The target is a DUF1415 domain-containing protein from Pseudomonadota, or possibly one domain of it. The binding site spans several helices, strands and loops, where hydrophobic side chains mix with acidic ones.

Target sequence: MPDSRRAEQQTRRWLEEFVVGLNLCPFAKPLLGSQQLRVAVCEDANDQPLQTFFLTELDRLQSTPETETATSLLVFTGALAGFDDYLAFLDHVQELVYQSGLEGVVQLASFHPNYQFEGEPQDAASHFSNRSPWPTIHLIREDMLERALADFPDPAGIPERNIATLDALGATELQARWEAIKR

The starting design is a helical minibinder of 67 residues: MISLRDLKRRARRFFFLNFRVPFEDFLEVIFSGDEDEVEEFERKLDRREVRYLRRFRRLYEEYLESR

The predicted pose of the binder on its target:
Amino acid sequence: MPDSRRAEQQTRRWLEEFVVGLNLCPFAKPLLGSQQLRVAVCEDANDQPLQTFFLTELDRLQSTPETETATSLLVFTGALAGFDDYLAFLDHVQELVYQSGLEGVVQLASFHPNYQFEGEPQDAASHFSNRSPWPTIHLIREDMLERALADFPDPAGIPERNIATLDALGATELQARWEAIKR
Amino acid sequence: MISLRDLKRRARRFFFLNFRVPFEDFLEVIFSGDEDEVEEFERKLDRREVRYLRRFRRLYEEYLESR
């Protein structure tokens, strides 16, 4: 199986088993298995191709109707394996969103195999809310998010409920599930 | 030209996906003129959260300058 196709399948399985299966993101369930969820894989290792890939996918989302592509996951298989490198790239592309005039139009969400929330213990189970199988940047339409929030009864409580859900399973169980996806 | 209404709406959208702290505390710190209070609040945040908080505070400063 081509590396990019395998990475996409692993990412979609992670969405099903973690994000939707543990109810970590209330918007994900309707998109699971739909053609409106775009998963795009970048296999390049060098900074210039990574930036070009990001800008291309950002433009694609903005030039495509929501009914065709509701949201995009950008999956990086050839680079950004180090979490610090990933965070530096994320800071850089966030600045590109500002420079493109898309602040308030597109929001970025971050996922990484070694994701760690600062200020939490290294072994906290709550890190698994953002531990994707590959370095990933999620492009989110702000107006879609606005509509979802209007219908959601207690959005302020979502982070706490996610932490409680993940703590109840525990880091050992979550790691085993994560490793099964990578296999 | 961001309005205060738009600033609060953006802050709410960023909070929903990005923050691990109480939203009311986040919102109060966005409008705070007390730099010591802001620095103390930032110590509870991860790097991503600090970047977003500082962006929202800059947007609020721009709103105040444009009145």
């Amino acid at each position: 199986m081509p590396d990019s196709r395998r990475a996409e399948q692993q990412t979609r399985r992670w969405l099903e088993e973690f994000v939707v299966g543990l109810n970590l993101c209330p918007f994900a369930k309707p998109l699971l298995g739909s053609q409106q969820l775009r998963v795009a894989v970048c296999e390049d290792a060098n900074d210039q191709p990574l930036q070009t890939f990001f800008l291309t996918e950002l433009d694609r989302l903005q030039s495509t109707p929501e009914t065709e592509t509701a949201t995009s996951l950008l999956v990086f298989t050839g680079a950004l394996a180090g979490f610090d490198d990933y965070l530096a790239f994320l800071d850089h592309v966030q600045e590109l969103v500002y420079q493109s005039g898309l602040e308030g139009v597109v929001q970025l969400a971050s996922f990484h195999p070694n994701y760690q929330f600062e200020g939490e213990p290294q072994d906290a189970a709550s890190h698994f809310s953002n531990r994707s199988p590959w370095p990933t940047i999620h492009l989110i339409r702000e107006d879609m998010l606005e509509r979802a929030l209007a219908d959601f009864p207690d959005p302020a409580g979502i982070p706490e409920r996610n932490i409680a859900t993940l703590d109840a399973l525990g880091a050992t169980e979550l790691q085993a599930r994560w490793e099964a996806i990578k296999r | 030209m961001i309005s205060l209404r738009d600033l609060k709406r953006r802050a709410r959208r960023f909070f929903f996906l990005n923050f691990r702290v109480p939203f009311e505390d986040f919102l109060e710190v966005i409008f705070s003129g007390d730099e010591d209070e802001v620095e103390e609040f930032e110590r509870k945040l991860d790097r991503r959260e600090v970047r977003y908080l500082r962006r929202f505070r800059r947007l609020y400063e721009e709103y105040l300058e444009s009145r």

All structures and binding effects here are computed, and none has been tested by experiment.

## Mutant 1: position 16

The first substitution is F to I at position 16, in the binder's first helix, where the ring contacts target F27, L145, L149, P155 and I158. The predicted affinity exceeds that of the starting design, so I16 is carried forward. It keeps target L149, P155 and I158, while binder F23 gains target A156. A smaller hydrophobic residue may let the binder settle differently.

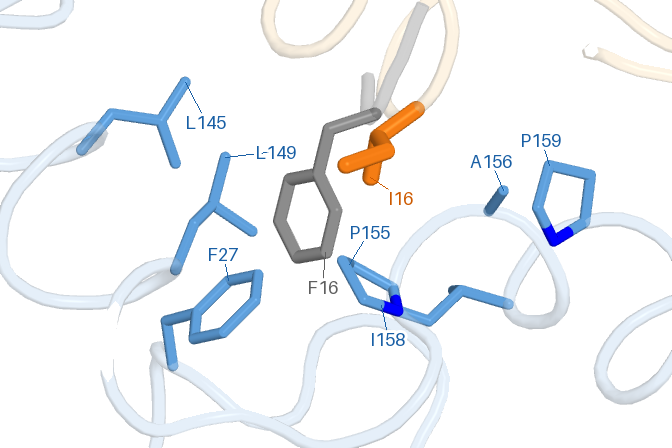
F to I at position 16 near target L149, P155 and I158, with the old side chain gray, the new one orange and target residues blue. Dashes in these pictures mark polar contacts in a single prediction; the text counts only contacts that most of the models share.

## Mutant 2: position 48

Next is R to F at position 48, in the fourth helix. The arginine rests on target L90 and hydrogen-bonds to S110. With this substitution, predicted affinity falls, and R48 stays. The model gives no reliable pose, so the lost hydrogen bond is only a possible cause.

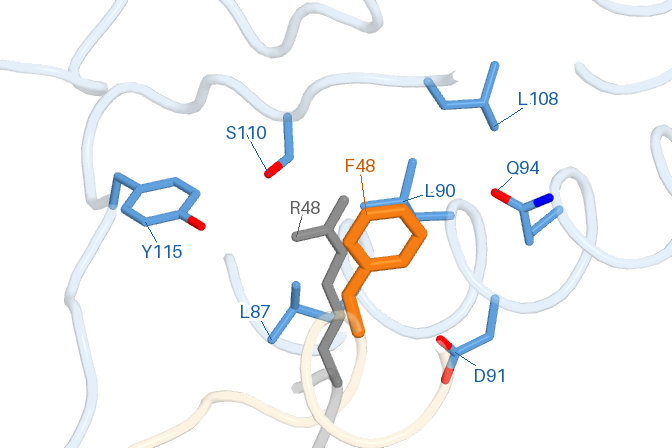
R to F at position 48 near target L90 and S110.

## Mutant 3: positions 46 and 48

This mutant pairs R to F at position 48 with D to N at position 46, a loop residue lying against target E118. The pair yields a tighter predicted binder, and both are kept. N46 contacts target L87, and F48 nestles against target L90, Q94 and L108. Since F48 alone was unfavorable, removing a negative charge beside E118 may help the ring find its place. N46 is not tested alone.

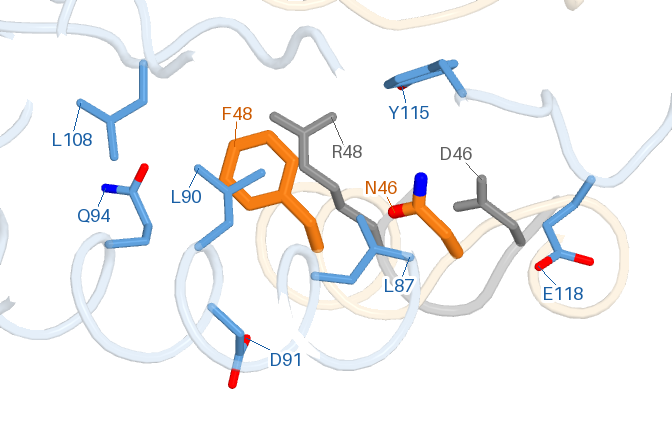
D to N at position 46 and R to F at position 48 near target L87, L90, L108 and E118.

## Mutant 4: position 10

The substitution is R to E at position 10. This first-helix arginine touches target E103 and G104, forming a salt bridge with E103. The predicted affinity trails that of the best design so far by a wide margin, so R10 stays. No dependable pose emerges, but the likely problem is attraction to E103 turning into repulsion.

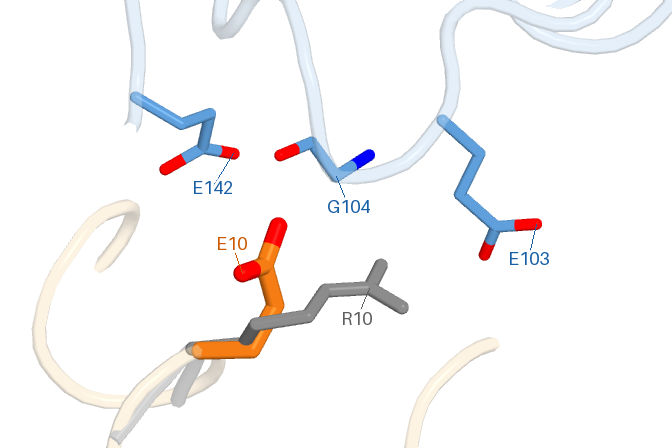
R to E at position 10, overlaid on the earlier design's pose, near target E103 and G104.

## Mutant 5: position 15

Here the change is F to L at position 15, whose ring lies on target A156 and P159. When you put leucine there, predicted affinity falls, and the substitution is dropped. L15 makes no consistent target contact. Its branched side chain may lack the reach or shape to cover this patch.

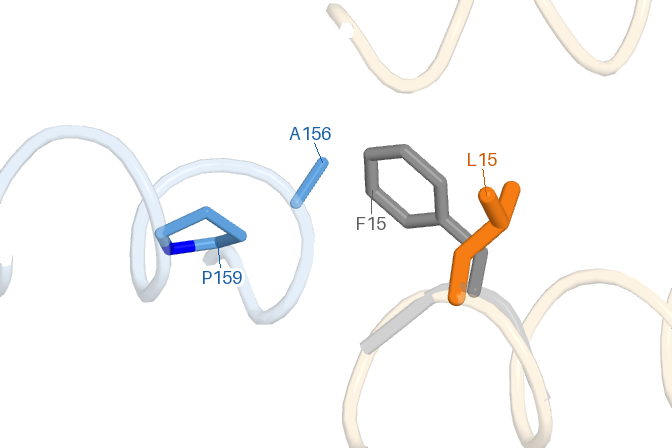
F to L at position 15 near target A156 and P159.

## Mutant 6: position 48

Now comes F to S at position 48, replacing the ring that meets target L90, Q94 and L108. This yields a looser predicted binder, so F48 remains. Serine reaches only L90, probably leaving a partly hydrophobic recess underfilled.

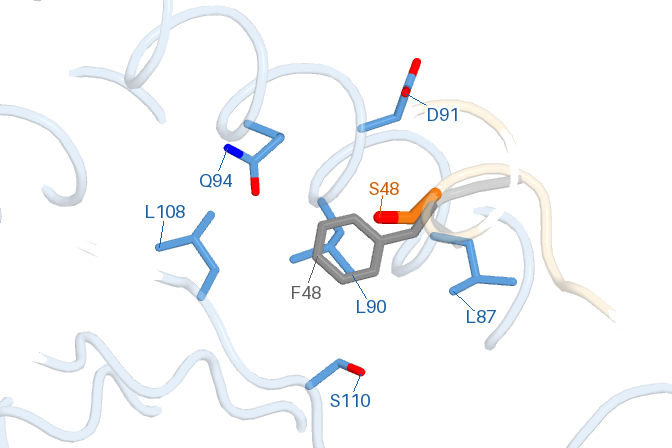
F to S at position 48 near target L90, Q94 and L108.

## Mutant 7: position 52

The substitution is Y to V at position 52, a fourth-helix tyrosine that presses against target Q94 and hydrogen-bonds to it. The predicted affinity far exceeds that of the best design so far, and V52 is adopted.

Valine still touches Q94, without the hydrogen bond. Elsewhere, binder N18 bonds to the backbone of target L108, binder R47 forms a salt bridge with target D91, and binder R51 reaches target Y98. The bulky tyrosine may have been keeping these partners apart.

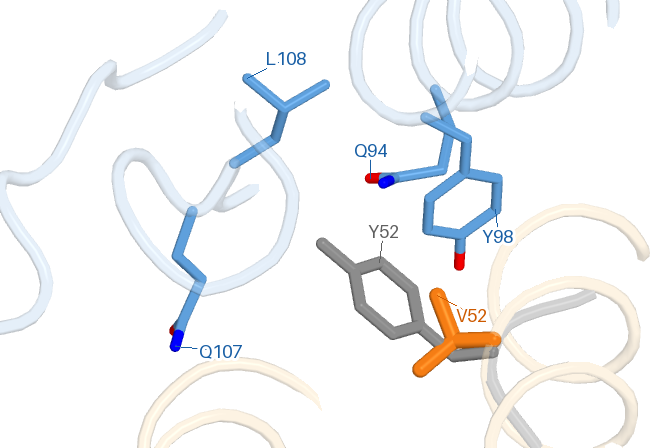
Y to V at position 52 near target Q94, Y98 and L108.

## Mutant 8: position 49

Next is E to L at position 49, a fourth-helix glutamate that only grazes target Y115 and F117. With leucine in place, predicted affinity falls sharply, so E49 stays. The pose is uncertain, and the sparse original contacts do not explain the loss.

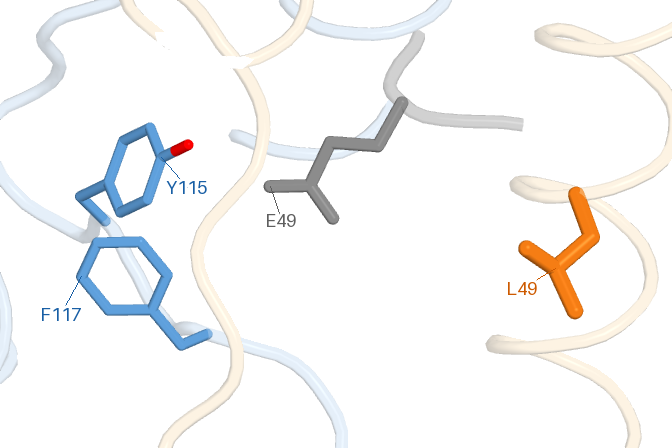
E to L at position 49, overlaid on the earlier design's pose, near target Y115 and F117.

## Mutant 9: positions 15, 19 and 20

This mutant combines F to H at position 15, F to L at position 19 and R to H at position 20. Binder F15 covers target A156 and P159, while F19, in the following loop, skims P159. Binder R20 contacts target F117, P159 and I163 and hydrogen-bonds to S129.

Together they yield a tighter predicted binder, and all are carried forward. H15 and L19 keep their predecessors' contacts. H20 sits among target F117, E120, S126 and I163, hydrogen-bonding to E120 and S129. Histidine's polar ring plausibly suits this mixed surface, but no single substitution can take the credit.

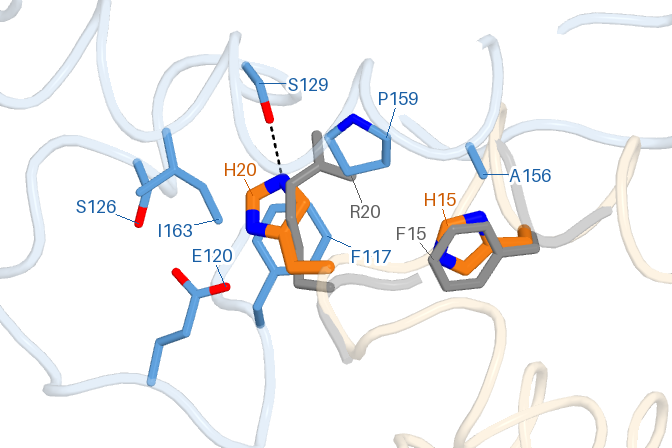
F to H at position 15 and R to H at position 20 near target F117, E120, S129, A156 and P159.

## Mutant 10: position 17

The change is L to M at position 17, a first-helix leucine touching target Q107, I140 and L145. The predicted affinity roughly equals that of the best design so far, and L17 stays. Methionine keeps I140 and L145, trading Q107 for target C25 and A109. Either hydrophobic side chain seems to fit.

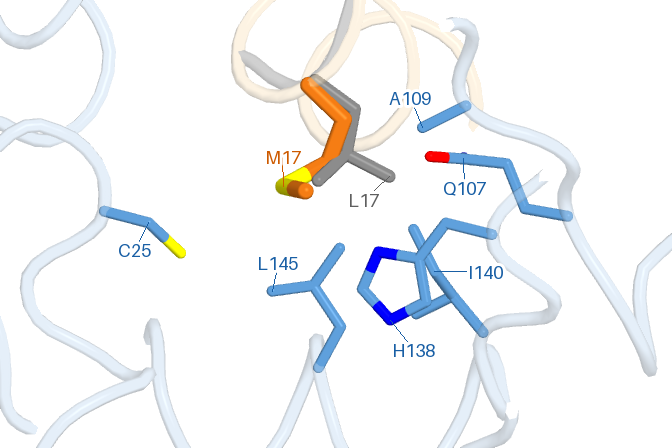
L to M at position 17 near target C25, A109, I140 and L145.

## Mutant 11: position 46

Now we have N to R at position 46, where asparagine rests on target L87. When you put arginine there, predicted affinity drops steeply, so N46 remains. R46 merely brushes target L87, Q116 and E118, and salt bridges from binder R10 and R12 to target E103 and E146 vanish. The long side chain may shift the whole binder.

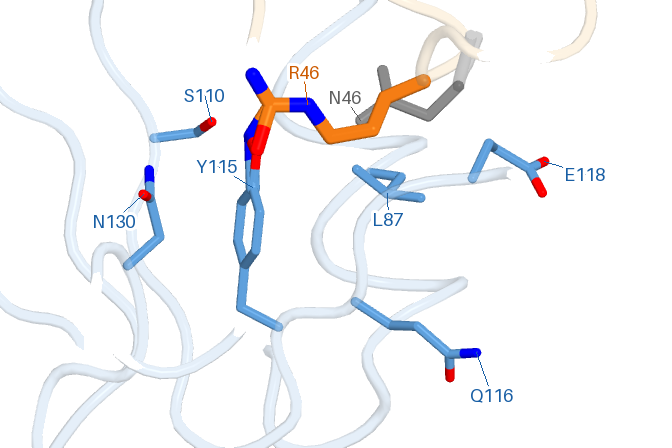
N to R at position 46 near target L87, Q116 and E118.

## Mutant 12: positions 15 and 47

The substitutions are H to M at position 15 and R to K at position 47. Binder H15 lies on target A156 and P159, while binder R47 touches target L87 and A88 and forms a salt bridge with D91. The pair yields a binder predicted to match the best design so far, and neither is kept. M15 holds both contacts, perhaps through its reach. K47 retains L87 and D91 without the salt bridge. Opposing effects could be canceling.

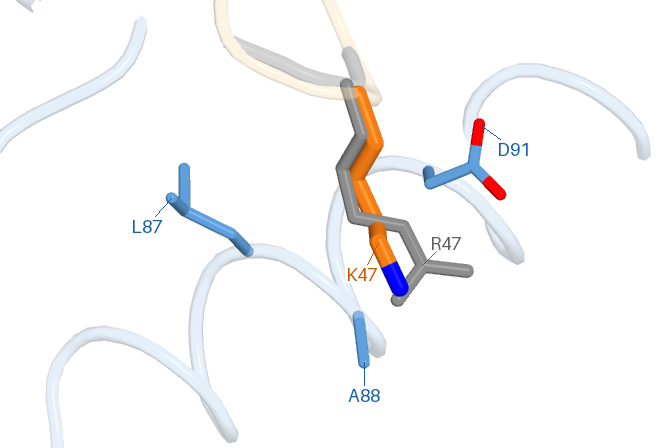
R to K at position 47 near target L87, A88 and D91.

## Mutant 13: position 55

Next is R to N at position 55, a fourth-helix arginine that lies against target Y98 and forms a salt bridge with E103. The predicted affinity is about equal to that of the best design so far, so R55 stays. N55 keeps Y98 and hydrogen-bonds to E103, while binder R58 forms a new salt bridge to E103, probably compensating.

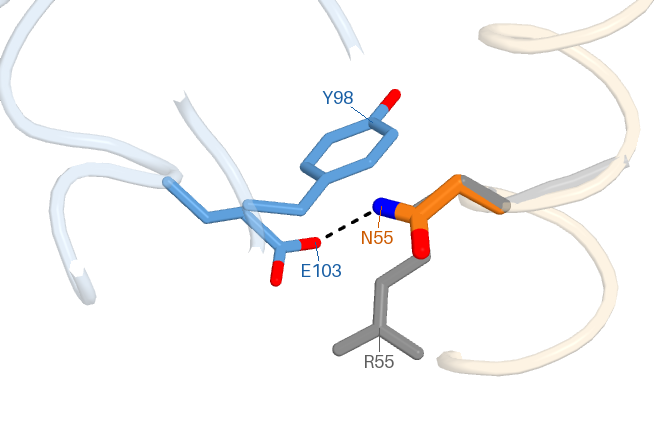
R to N at position 55 near target Y98 and E103.

## Mutant 14: position 23

The substitution is F to Y at position 23, a second-helix residue touching target A156. With tyrosine in place, predicted affinity holds, and F23 is retained. The ring makes the same contact, and the hydroxyl apparently adds little.

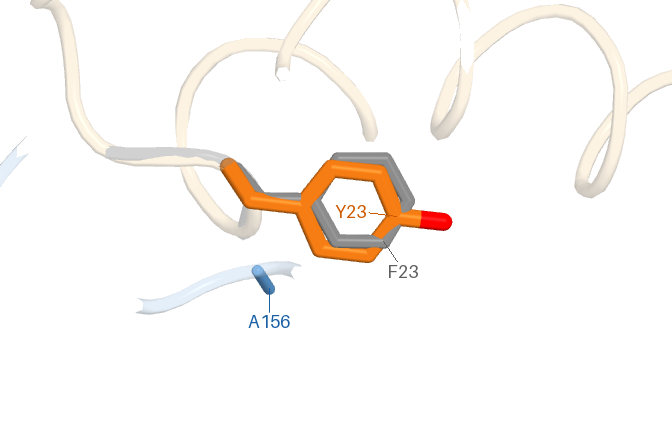
F to Y at position 23 near target A156.

## Mutant 15: positions 14 and 44

This mutant combines F to Y at position 14 with K to F at position 44. Binder F14 rests on target Q107, and binder K44, in the third helix, grazes target E118 and G119. The pair yields a much looser predicted binder and is dropped. Both positions keep their contacts, but binder H20 loses target E120. A lost positive charge near acidic residues or a poorly accommodated hydroxyl could be responsible; this mutant cannot separate them.

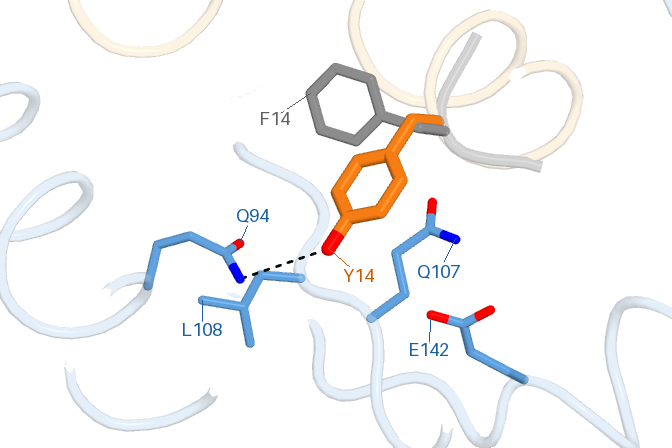
F to Y at position 14 near target Q107.

## Mutant 16: position 16

Here the change is I to F at position 16, restoring the original residue where isoleucine now touches target L149 and P155. The predicted affinity about equals that of the best design so far, so I16 stays. The ring contacts target C25, P26, F27, L145, L149 and I158, yet the wider reach brings no gain. Isoleucine's earlier advantage seems to depend on the surrounding sequence.

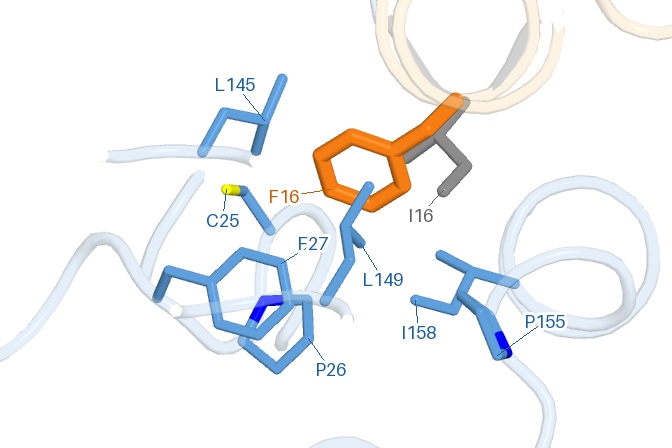
I to F at position 16 near target F27, L145, L149 and I158.

## Mutant 17: positions 45 and 51

The substitutions are L to G at position 45 and R to Y at position 51. Binder L45, in a loop, skims target E118. Binder R51 touches target Q94 and Y98, forms salt bridges with D91 and E95, and hydrogen-bonds to the D91 backbone.

When you put both in, predicted affinity falls, and neither is kept. G45 still skims E118. Y51 hydrogen-bonds to E95 but loses Y98 and both salt bridges. The missing charge, a floppier loop or both could be the cause.

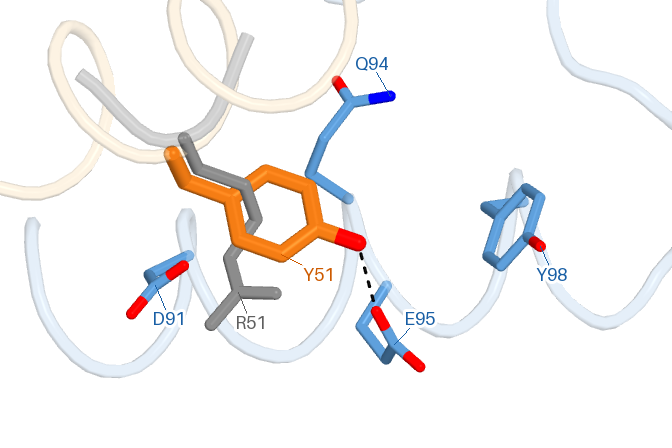
R to Y at position 51 near target D91, Q94, E95 and Y98.

## Mutant 18: position 20

The change is H to R at position 20, where histidine contacts target F117, S126 and I163 and hydrogen-bonds to E120 and S129. This reversal yields a binder predicted to be equivalent to the best design so far, and H20 stays. Arginine touches target F117, P159 and I163 and bonds to S129 and N130. Both residues seem to suit the site, so H20 is unlikely to explain mutant 9's gain by itself.

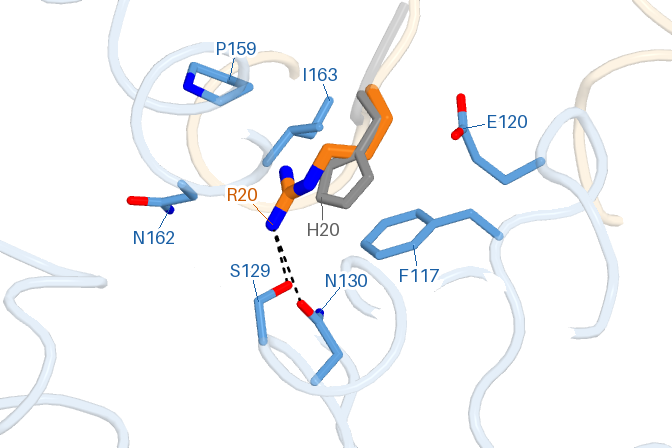
H to R at position 20 near target F117, E120, S129 and N130.

## The final design

The best design overall is mutant 9, carrying H15, I16, L19, H20, N46, F48 and V52. It has a confidently modeled interface and is predicted to bind far better than the starting design.

Final sequence: MISLRDLKRRARRFHILNLHVPFEDFLEVIFSGDEDEVEEFERKLNRFEVRVLRRFRRLYEEYLESR

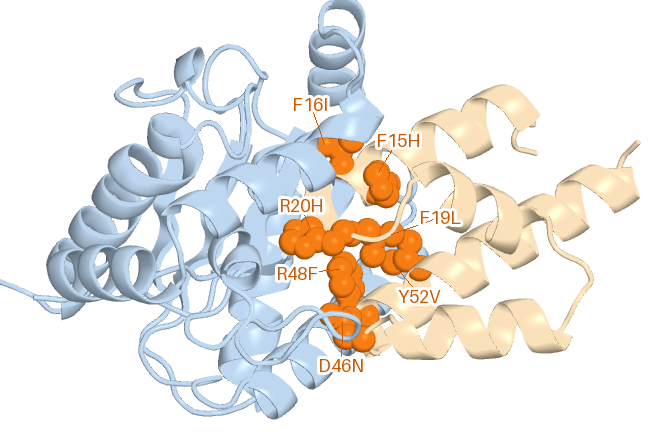
The final complex, with the target pale blue, the binder pale orange and side chains that differ from the start as orange spheres.

## What this target wants

The predictions favor positive charge facing the target's acidic residues. Binder R10 and R55 meet target E103, binder R9, R12 and R13 meet target E146 (R13 also E142), and binder R47 and R51 meet target D91 (R51 also E95). Reversing the charge at position 10 is very costly, while position 55 tolerates asparagine.

Hydrophobic contacts complete the first helix, with I or F at binder position 16 and L or M at 17. Position 15 keeps its hold on target A156 and P159 with F, H or M, and position 20 suits H or R, which combine packing with hydrogen bonds. Around the fourth helix, the predictions favor F48 accompanied by N46, and compact valine over tyrosine at 52.

They disfavor leucine at binder positions 15 and 49, arginine at 46 and serine at 48, along with the pairs Y14 with F44 and G45 with Y51.